# Side-chain substitutions in a minibinder against a type I restriction-modification specificity protein

The target is a type I restriction-modification DNA specificity domain-containing protein from Enterobacterales.

Target sequence: MPTSLKQLGQIASIRSGHTLRGAITPNPEGDVRLLQIKDLDQDWQFDHKALPTVVWEQRIAPPFLEQGEIVVAARGNRNLAVVYRGEVPVVATSQFLIVSLRRQEREIVPEYLCWLLNHPMIQQWFHRSGTNIQLITKSALLDVAIPVPPLETQLQLIELQRVWQKEDELINKLQKNRHQLELGILQKLLKD

Starting minibinder sequence: SPDENGNYTDESIQELAAEYFKIAYELAKVYAKKAILLVKYIKDNFGEPSEEILEIAAEIVAAV

Predicted complex (target, then binder):
């Protein structure tokens, strides 16, 4: 079958991130790193080693992210998704919904799914018109339609997306460089 | 980069120009890689690419 269409809830489970009871108190001797939306960088990536550490004071084991799980920012102006591929244990806060592919789903690459969840065509299903507050619910995510092409096609699309992202970065850098060069040239003309 | 007072020097202008060429060359490499990936994607999913696609993609790749 070349491509099937599935609802997200058919291929993944979704859970809320961990609810904190108060402000985070960083502790250099802490045994758990926390991920909040504010820890994502300008490109919605994060440095897992730079996350704040805390002492875990709950009786339950820390609900660490698993490799390949996708964190979706459930609050804020953009509902960005990121695949967890970290080298250190991390707990995501309740600002996130966590999408976990079911164990039997070997026909979907997490990075492919993450790309879809970030795509404007898919994001339109989440957003409410006419409000300044955007919230994604678990039920809204579960209902998202996911195209599932062959794995080879998914890998091709992931590589294309990476190249397109690099292209955007370089175009932005080139435009900034040209602007600076133009300013420098004109400044020299005015002073000479 | 201008200095802390907003002044450009001859050296800073040359550094900006060198950076321009480095960024432009990196972008050309990205376009060559994109041409290869996209031609293969079209062939695998939509059938043989048009002659126009093949010729332009080949020129992009050869230029790098």
């Amino acid at each position: 079958m070349p491509t099937s269409l599935k609802q997200l809830g058919q291929i993944a489970s979704i859970r809320s991130g961990h609810t904190l009871r108060g402000a985070i108190t960083p502790n250099p001797e802490g045994d758990v790193r926390l991920l909040q939306i504010k820890d994502l960088d300008q490109d919605w990536q994060f440095d897992h080693k730079a996350l704040p550490t805390v002492v875990w004071e709950q009786r339950i084991a820390p609900p660490f992210l698993e490799q390949g799980e996708i964190v979706v920012a459930a609050r804020g102006n953009r509902n960005l998704a990121v695949v967890y591929r970290g080298e250190v244990p991390v707990v995501a806060t309740s600002q996130f919904l966590i999408v976990s592919l079911r164990r039997q789903e070997r026909e979907i690459v997490p990075e492919y799914l993450c790309w879809l969840l970030n795509h404007p065509m898919i994001q339109q299903w989440f957003h409410r018109s006419g409000t300044n507050i955007q919230l994604i619910t678990k039920s809204a995510l579960l209902d998202v339609a996911i195209p599932v092409p062959p794995l080879e096609t998914q890998l091709q699309l992931i590589e294309l997306q990476r190249v397109w992202q690099k292209e955007d970065e370089l175009i932005n850098k080139l435009q900034k460089n040209r602007h600076q060069l133009e300013l420098g040239i004109l400044q020299k003309l005015l002073k000479d | 980069s201008p200095d802390e007072n907003g002044n450009y020097t001859d050296e800073s202008i040359q550094e900006l120009a060198a950076e321009y060429f480095k960024i432009a060359y990196e972008l050309a490499k990205v376009y060559a890689k994109k041409a290869i990936l996209l031609v293969k994607y079209i062939k695998d999913n939509f059938g043989e690419p048009s002659e126009e696609i093949l010729e332009i993609a080949a020129e992009i790749v050869a230029a790098v």

The site is a helical stretch of the target running from Thr153 to Lys191, with hydrophobic residues such as Leu160, Val163, Leu170, Leu174 and Leu181 set among charged and polar ones. The 64-residue binder lays its first helix along this stretch, and the preceding loop reaches target Gln187. Residues numbered above 64 always belong to the target.

All structures and outcomes here are computational predictions, and none has been measured. Each round modifies the current lead, the best design so far, beginning with the starting sequence.

## Round 1: Ile23Leu and Leu37Arg

Ile23Leu with Leu37Arg ranks far worse than the starting design. Binder Ile23 rests against target Leu170, Lys173 and Leu174, and Leu37 against Glu159, Leu160 and Val163. The variant cannot be placed reliably on the target, so its contacts are unknown. Putting a charge against Leu160 and Val163 seems more disruptive than exchanging two hydrophobic isomers, but the effects are not separated.

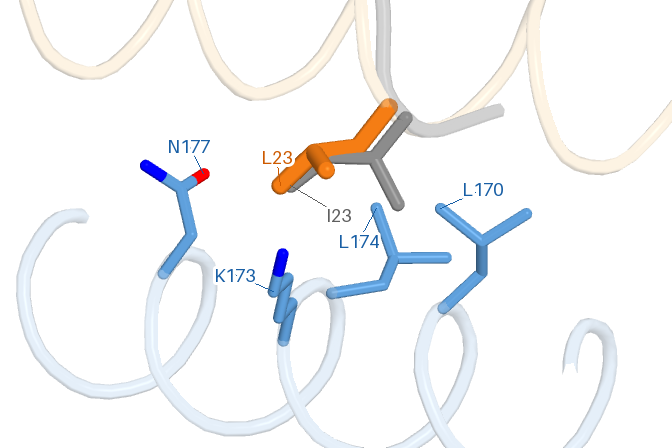
Ile23Leu, with the old side chain in gray, the new one in orange, and target Leu170, Lys173, Leu174 and Asn177 in blue. The close-ups each come from a single predicted structure, whose polar contacts are dashed; the discussion ignores those that don't recur across predictions.

## Round 2: Glu19Gln and Leu37Glu

Combining Glu19Gln and Leu37Glu also ranks far worse, and yields no dependable model of the complex. Binder Glu19 only grazes target Asn177, so suspicion falls on position 37, where a carboxylate would face target Glu159 and two hydrophobic side chains. Charges of both signs now accompany a large drop, suggesting that this position needs a nonpolar residue.

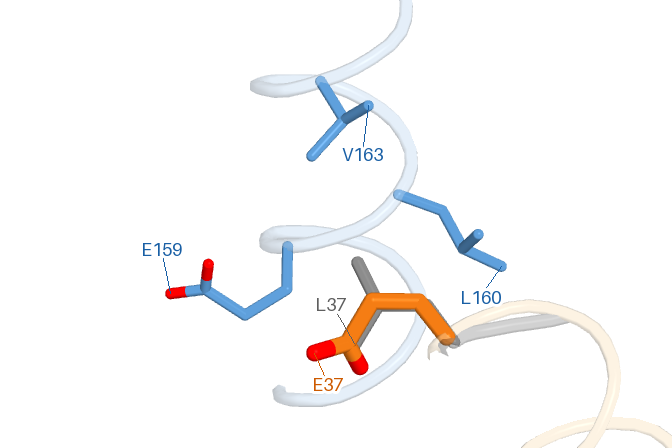
Leu37Glu beside target Glu159, Leu160 and Val163.

## Round 3: Val30Phe and Leu38Pro

With Val30Phe and Leu38Pro, the design ranks far worse and its placement is uncertain. Binder Val30 fits against target Lys166, Glu167 and Leu170, while Leu38 just brushes Leu160. Phenylalanine may be too bulky for valine's space, and proline, which lacks a backbone amide hydrogen, may distort the helix. Either could explain the drop.

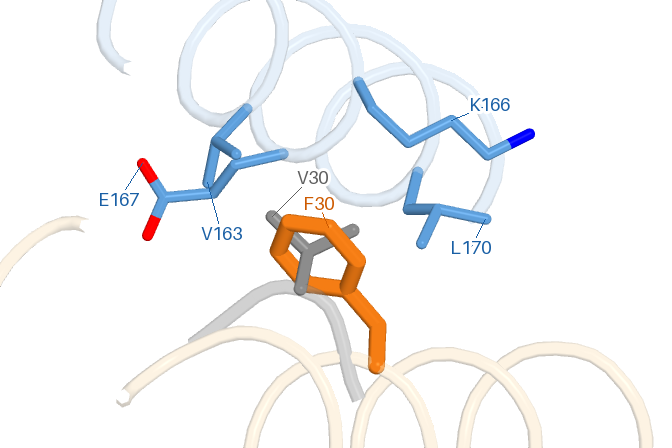
Val30Phe with target Val163, Lys166, Glu167 and Leu170.

## Round 4: Tyr41Ser

Tyr41Ser alone ranks far worse. Near the end of the binder's first helix, Tyr41 covers target Thr153, Gln156, Leu157 and Leu160. No trustworthy arrangement emerges for the variant, but serine keeps a hydroxyl while giving up the ring, so the reach and broad surface of tyrosine are probably what matter.

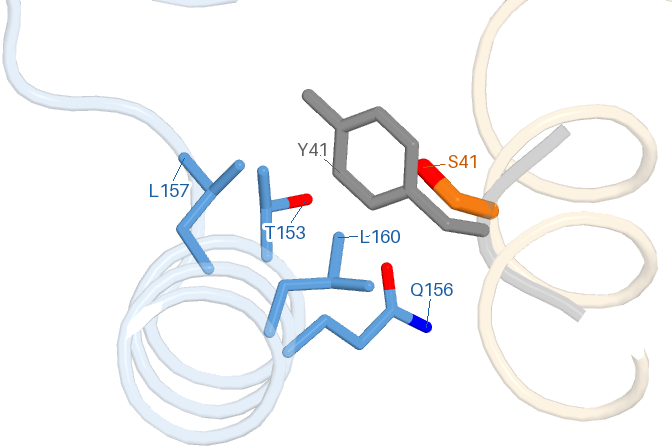
Tyr41Ser facing target Thr153, Gln156, Leu157 and Leu160.

## Round 5: Val30Pro

The single substitution Val30Pro ranks far worse, leaving the binding geometry unresolved. Binder Val30 meets target Lys166, Glu167 and Leu170 from the middle of the long helix. Proline is similar in size, so the likely problem is the backbone: a kink here could misalign the contacts on either side.

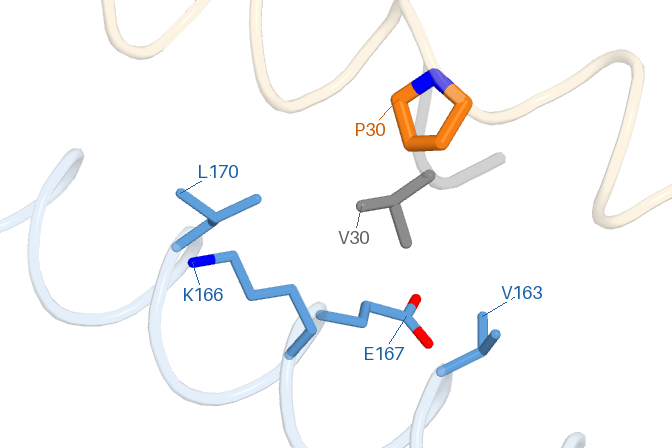
Val30Pro, overlaid on the earlier design's pose, with target Val163, Lys166, Glu167 and Leu170.

## Round 6: Tyr20Val and Leu38Asp

Tyr20Val plus Leu38Asp ranks far worse, and the starting design remains the current lead. Binder Tyr20 leans on target Leu174, and Leu38 lies at the edge of Leu160. The variant's contacts cannot be assigned with confidence. Valine may fall short of Leu174, while aspartate, a poor helix former, would bring charge near a hydrophobic surface.

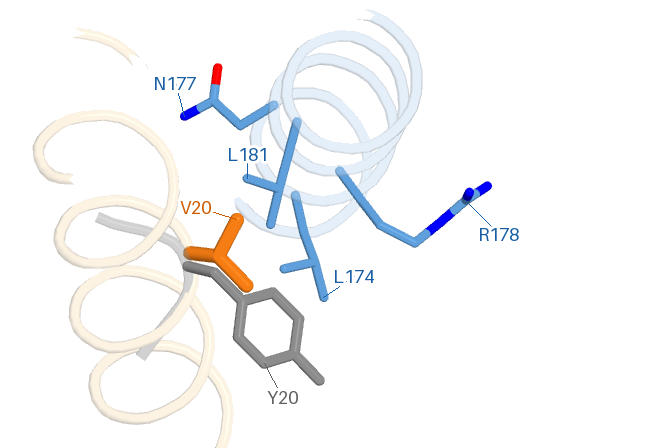
Tyr20Val near target Leu174, Asn177, Arg178 and Leu181.

## Round 7: Ile23Val and Phe46Leu

Ile23Val with Phe46Leu ranks better, and both substitutions are carried forward. Binder Val23 meets the same target residues as isoleucine: Leu170, Lys173 and Leu174. Position 46, at the end of the first helix, has no consistent target contact before or after. Elsewhere, binder Tyr20 gains packing against target Asn177, and Tyr8 loses its packing against Gln180. These small shifts do not explain the gain or show which substitution supplies it.

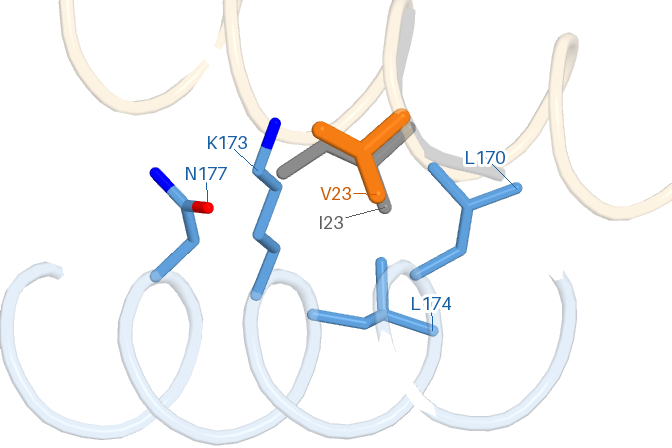
Ile23Val among target Leu170, Lys173, Leu174 and Asn177.

## Round 8: Tyr8Ile and Leu16Val

Together, Tyr8Ile and Leu16Val rank worse than the current lead. In the binder's loop, Tyr8 lies across target Leu183, Gly184 and Gln187, and hydrogen-bonds to Gln180. Isoleucine keeps only the packing against Gly184 and Gln187, and the backbone hydrogen bonds from binder positions 6 and 8 to Gln187 disappear. Val16 retains leucine's contacts with target Gln180 and Leu181, so a loosened loop is the likelier cause.

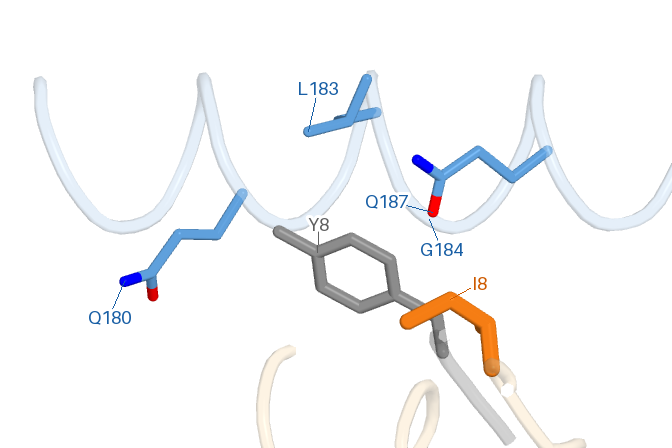
Tyr8Ile beside target Gln180, Leu183, Gly184 and Gln187.

## Round 9: Tyr8Phe and Tyr20Lys

The variant carrying Tyr8Phe and Tyr20Lys ranks worse. Binder Phe8 preserves the ring's packing and the backbone bond to target Gln187, but has no hydroxyl to offer Gln180. At position 20, tyrosine contacts target Leu174, Asn177 and Arg178, whereas lysine contacts Asn177 and Leu181. Binder Lys34 also loses touch with target Trp164. Both the missing hydrogen bond and the lost ring at position 20 may contribute.

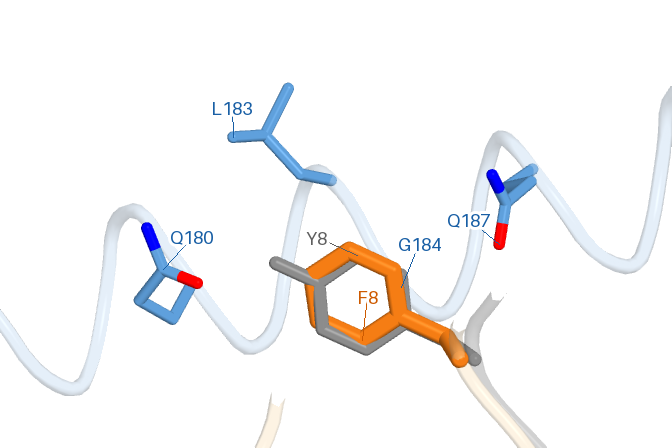
Tyr8Phe with target Gln180, Leu183, Gly184 and Gln187.

## Round 10: Gly6Leu and Val23Ile

Gly6Leu with Val23Ile ranks about the same, so neither is kept. Binder Leu6 adds packing against target Gln187 and Lys191, but the loop loses its backbone hydrogen bonds to Gln187 and the bond from Asn7 to Lys191. The gains and losses may cancel. The restored Ile23 touches the same target residues as valine, consistent with either fitting there.

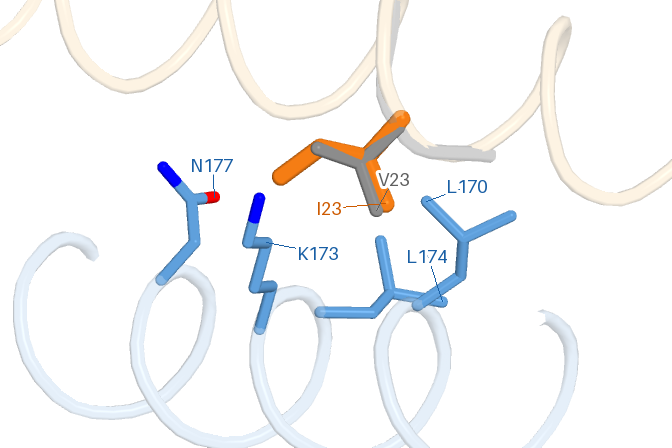
Val23Ile next to target Leu170, Lys173, Leu174 and Asn177.

## Round 11: Ile56Leu

On its own, Ile56Leu ranks better and joins the current lead. Position 56 sits in the binder's second helix, and neither side chain makes lasting contact with the target, so the interface offers no direct explanation. Leucine favors helices more than the β-branched isoleucine does, and may support the binder's own fold.

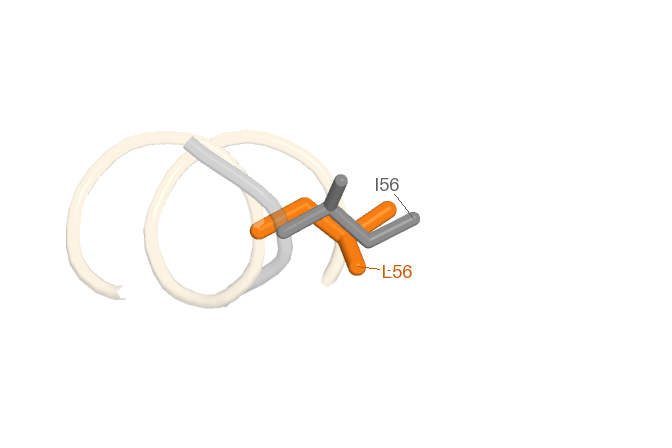
Ile56Leu, with no target residue near enough to show.

## Round 12: Leu16Gln and Tyr41Leu

Pairing Leu16Gln with Tyr41Leu ranks far worse. Binder Leu41 reaches only target Leu157, giving up tyrosine's contacts with Thr153, Gln156 and Leu160. Gln16 still rests on target Gln180 and Leu181, but loses a backbone hydrogen bond to Asn177. Packing also disappears between binder Tyr20 and target Leu181, and between Lys34 and Val163. Read alongside Tyr41Ser, this suggests that position 41 needs a large ring and not just hydrophobicity, although the polar Gln16 may share the blame.

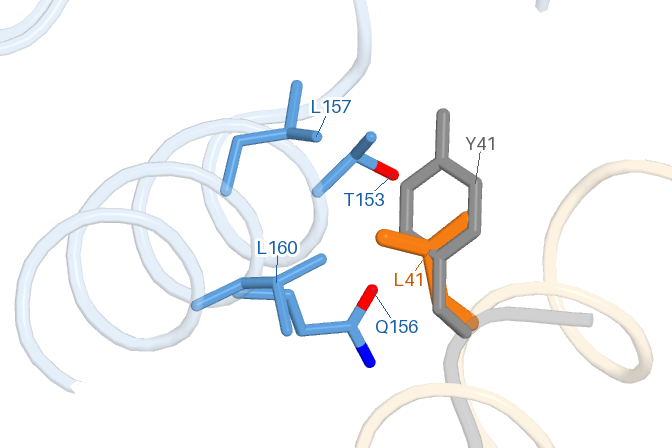
Tyr41Leu facing target Thr153, Gln156, Leu157 and Leu160.

## Round 13: Asn7His and Ile13Met

With Asn7His and Ile13Met, the design ranks worse. Binder Asn7 hydrogen-bonds to target Lys191, whereas histidine only skims Gln187 and Lys191. Early in the first helix, Ile13 sits against target Gly184 and Lys188, while methionine shifts to Leu181, Gly184 and Ile185. The lost loop bond may outweigh the new hydrophobic contacts, or the flexible methionine may fit less snugly.

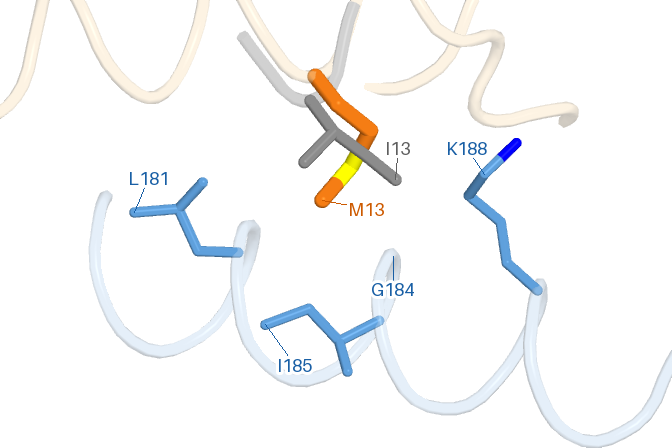
Ile13Met among target Leu181, Gly184, Ile185 and Lys188.

## Round 14: Lys34Leu and Asp44Gly

Lys34Leu plus Asp44Gly ranks better, and both enter the current lead. Binder Leu34 keeps lysine's packing against target Val163 and Trp164 but gives up the salt bridge to Glu167. Gly44 loses aspartate's hydrogen bond to target Gln156.

Contacts also shift along the helix. Binder Ala17 now meets target Leu181, Tyr20 trades Leu181 for Arg178, Val30 leaves Leu170, and Leu16 loses its backbone bond to Asn177. Leucine may suit the nonpolar Val163 and Trp164 patch better, and removing Asp44 may relieve repulsion from target Glu152, which lies near it in the starting design. Neither substitution is tested alone, but the pair shows that a design can lose polar contacts and still improve.

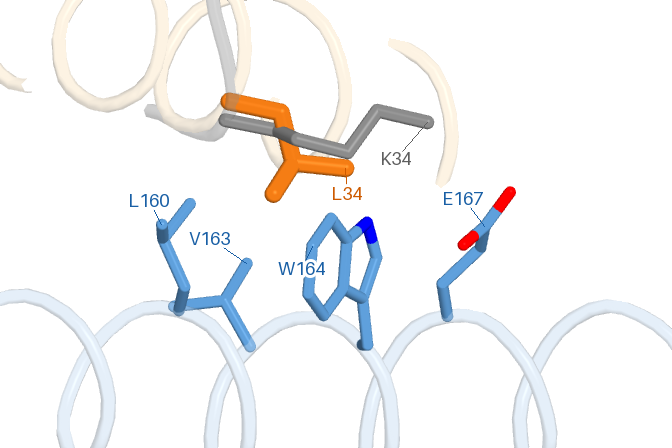
Lys34Leu beside target Leu160, Val163, Trp164 and Glu167.

## Round 15: Val23Gln

Val23Gln ranks about level with the current lead and is not kept. Binder Gln23 stays against target Lys173 and Leu174, loses Leu170, and adds a hydrogen bond to Asn177. Binder Tyr8 and Leu27 gain packing against target Gln180 and Leu174, respectively. These additions may just offset the lost contact and the cost of taking an amide out of water.

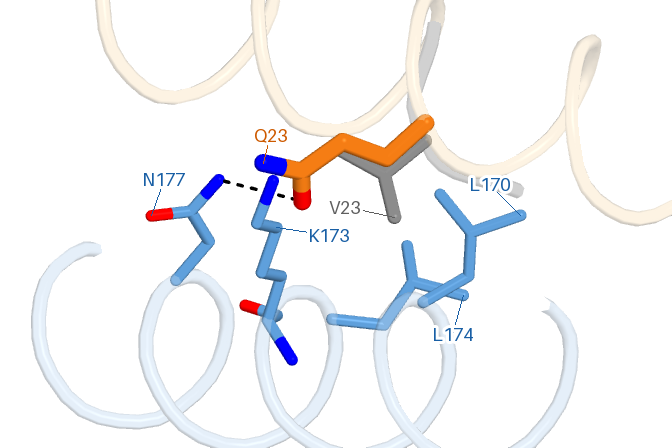
Val23Gln with target Leu170, Lys173, Leu174 and Asn177.

## The final design and what the target favors

The best design overall comes from round 14. It carries Ile23Val, Lys34Leu, Asp44Gly, Phe46Leu and Ile56Leu, ranks far better than the start, and has a confidently predicted interface.

Final sequence: SPDENGNYTDESIQELAAEYFKVAYELAKVYAKLAILLVKYIKGNLGEPSEEILELAAEIVAAV

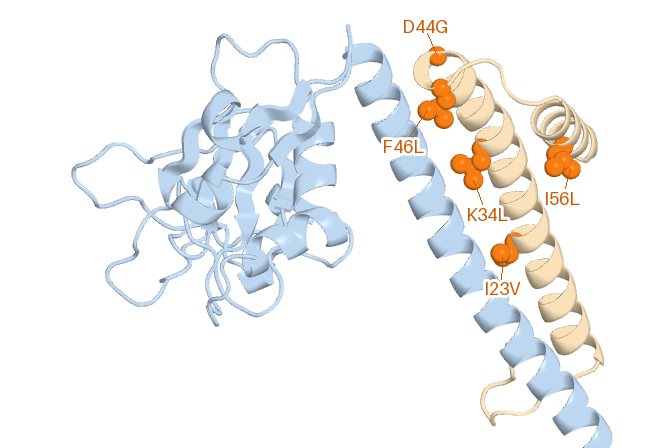
The whole final complex, with the target in pale blue, the binder in pale orange, and side chains that differ from the start as orange spheres.

The predictions favor an unbroken binder helix with a largely hydrophobic face. At one end, Tyr41 spreads its ring over target Gln156, Leu157 and Leu160, and Leu37 and Leu34 continue the packing across Val163 and Trp164. In the middle, binder Leu27, Val30 and Tyr31 surround target Glu167, and Tyr20 lies against Leu174, Asn177 and Arg178. Binder Ile13, Leu16 and Ala17 cover the region from target Gln180 to Lys188.

At the other end, the favored contacts are more polar. Binder Tyr8 supplies both a ring and a hydrogen bond to target Gln180, the loop backbone bonds to Gln187, Asn7 bonds to Lys191, and Asp10 pairs with Lys188. Binder position 23 appears tolerant of valine, isoleucine or glutamine, while leucine is preferred to isoleucine at position 56, away from the interface.

The clearest changes to avoid, each tested alone, are proline at binder position 30 and serine at 41. Paired substitutions argue, less directly, against charge at 37, proline or aspartate at 38, and replacing the tyrosines at 8 and 20.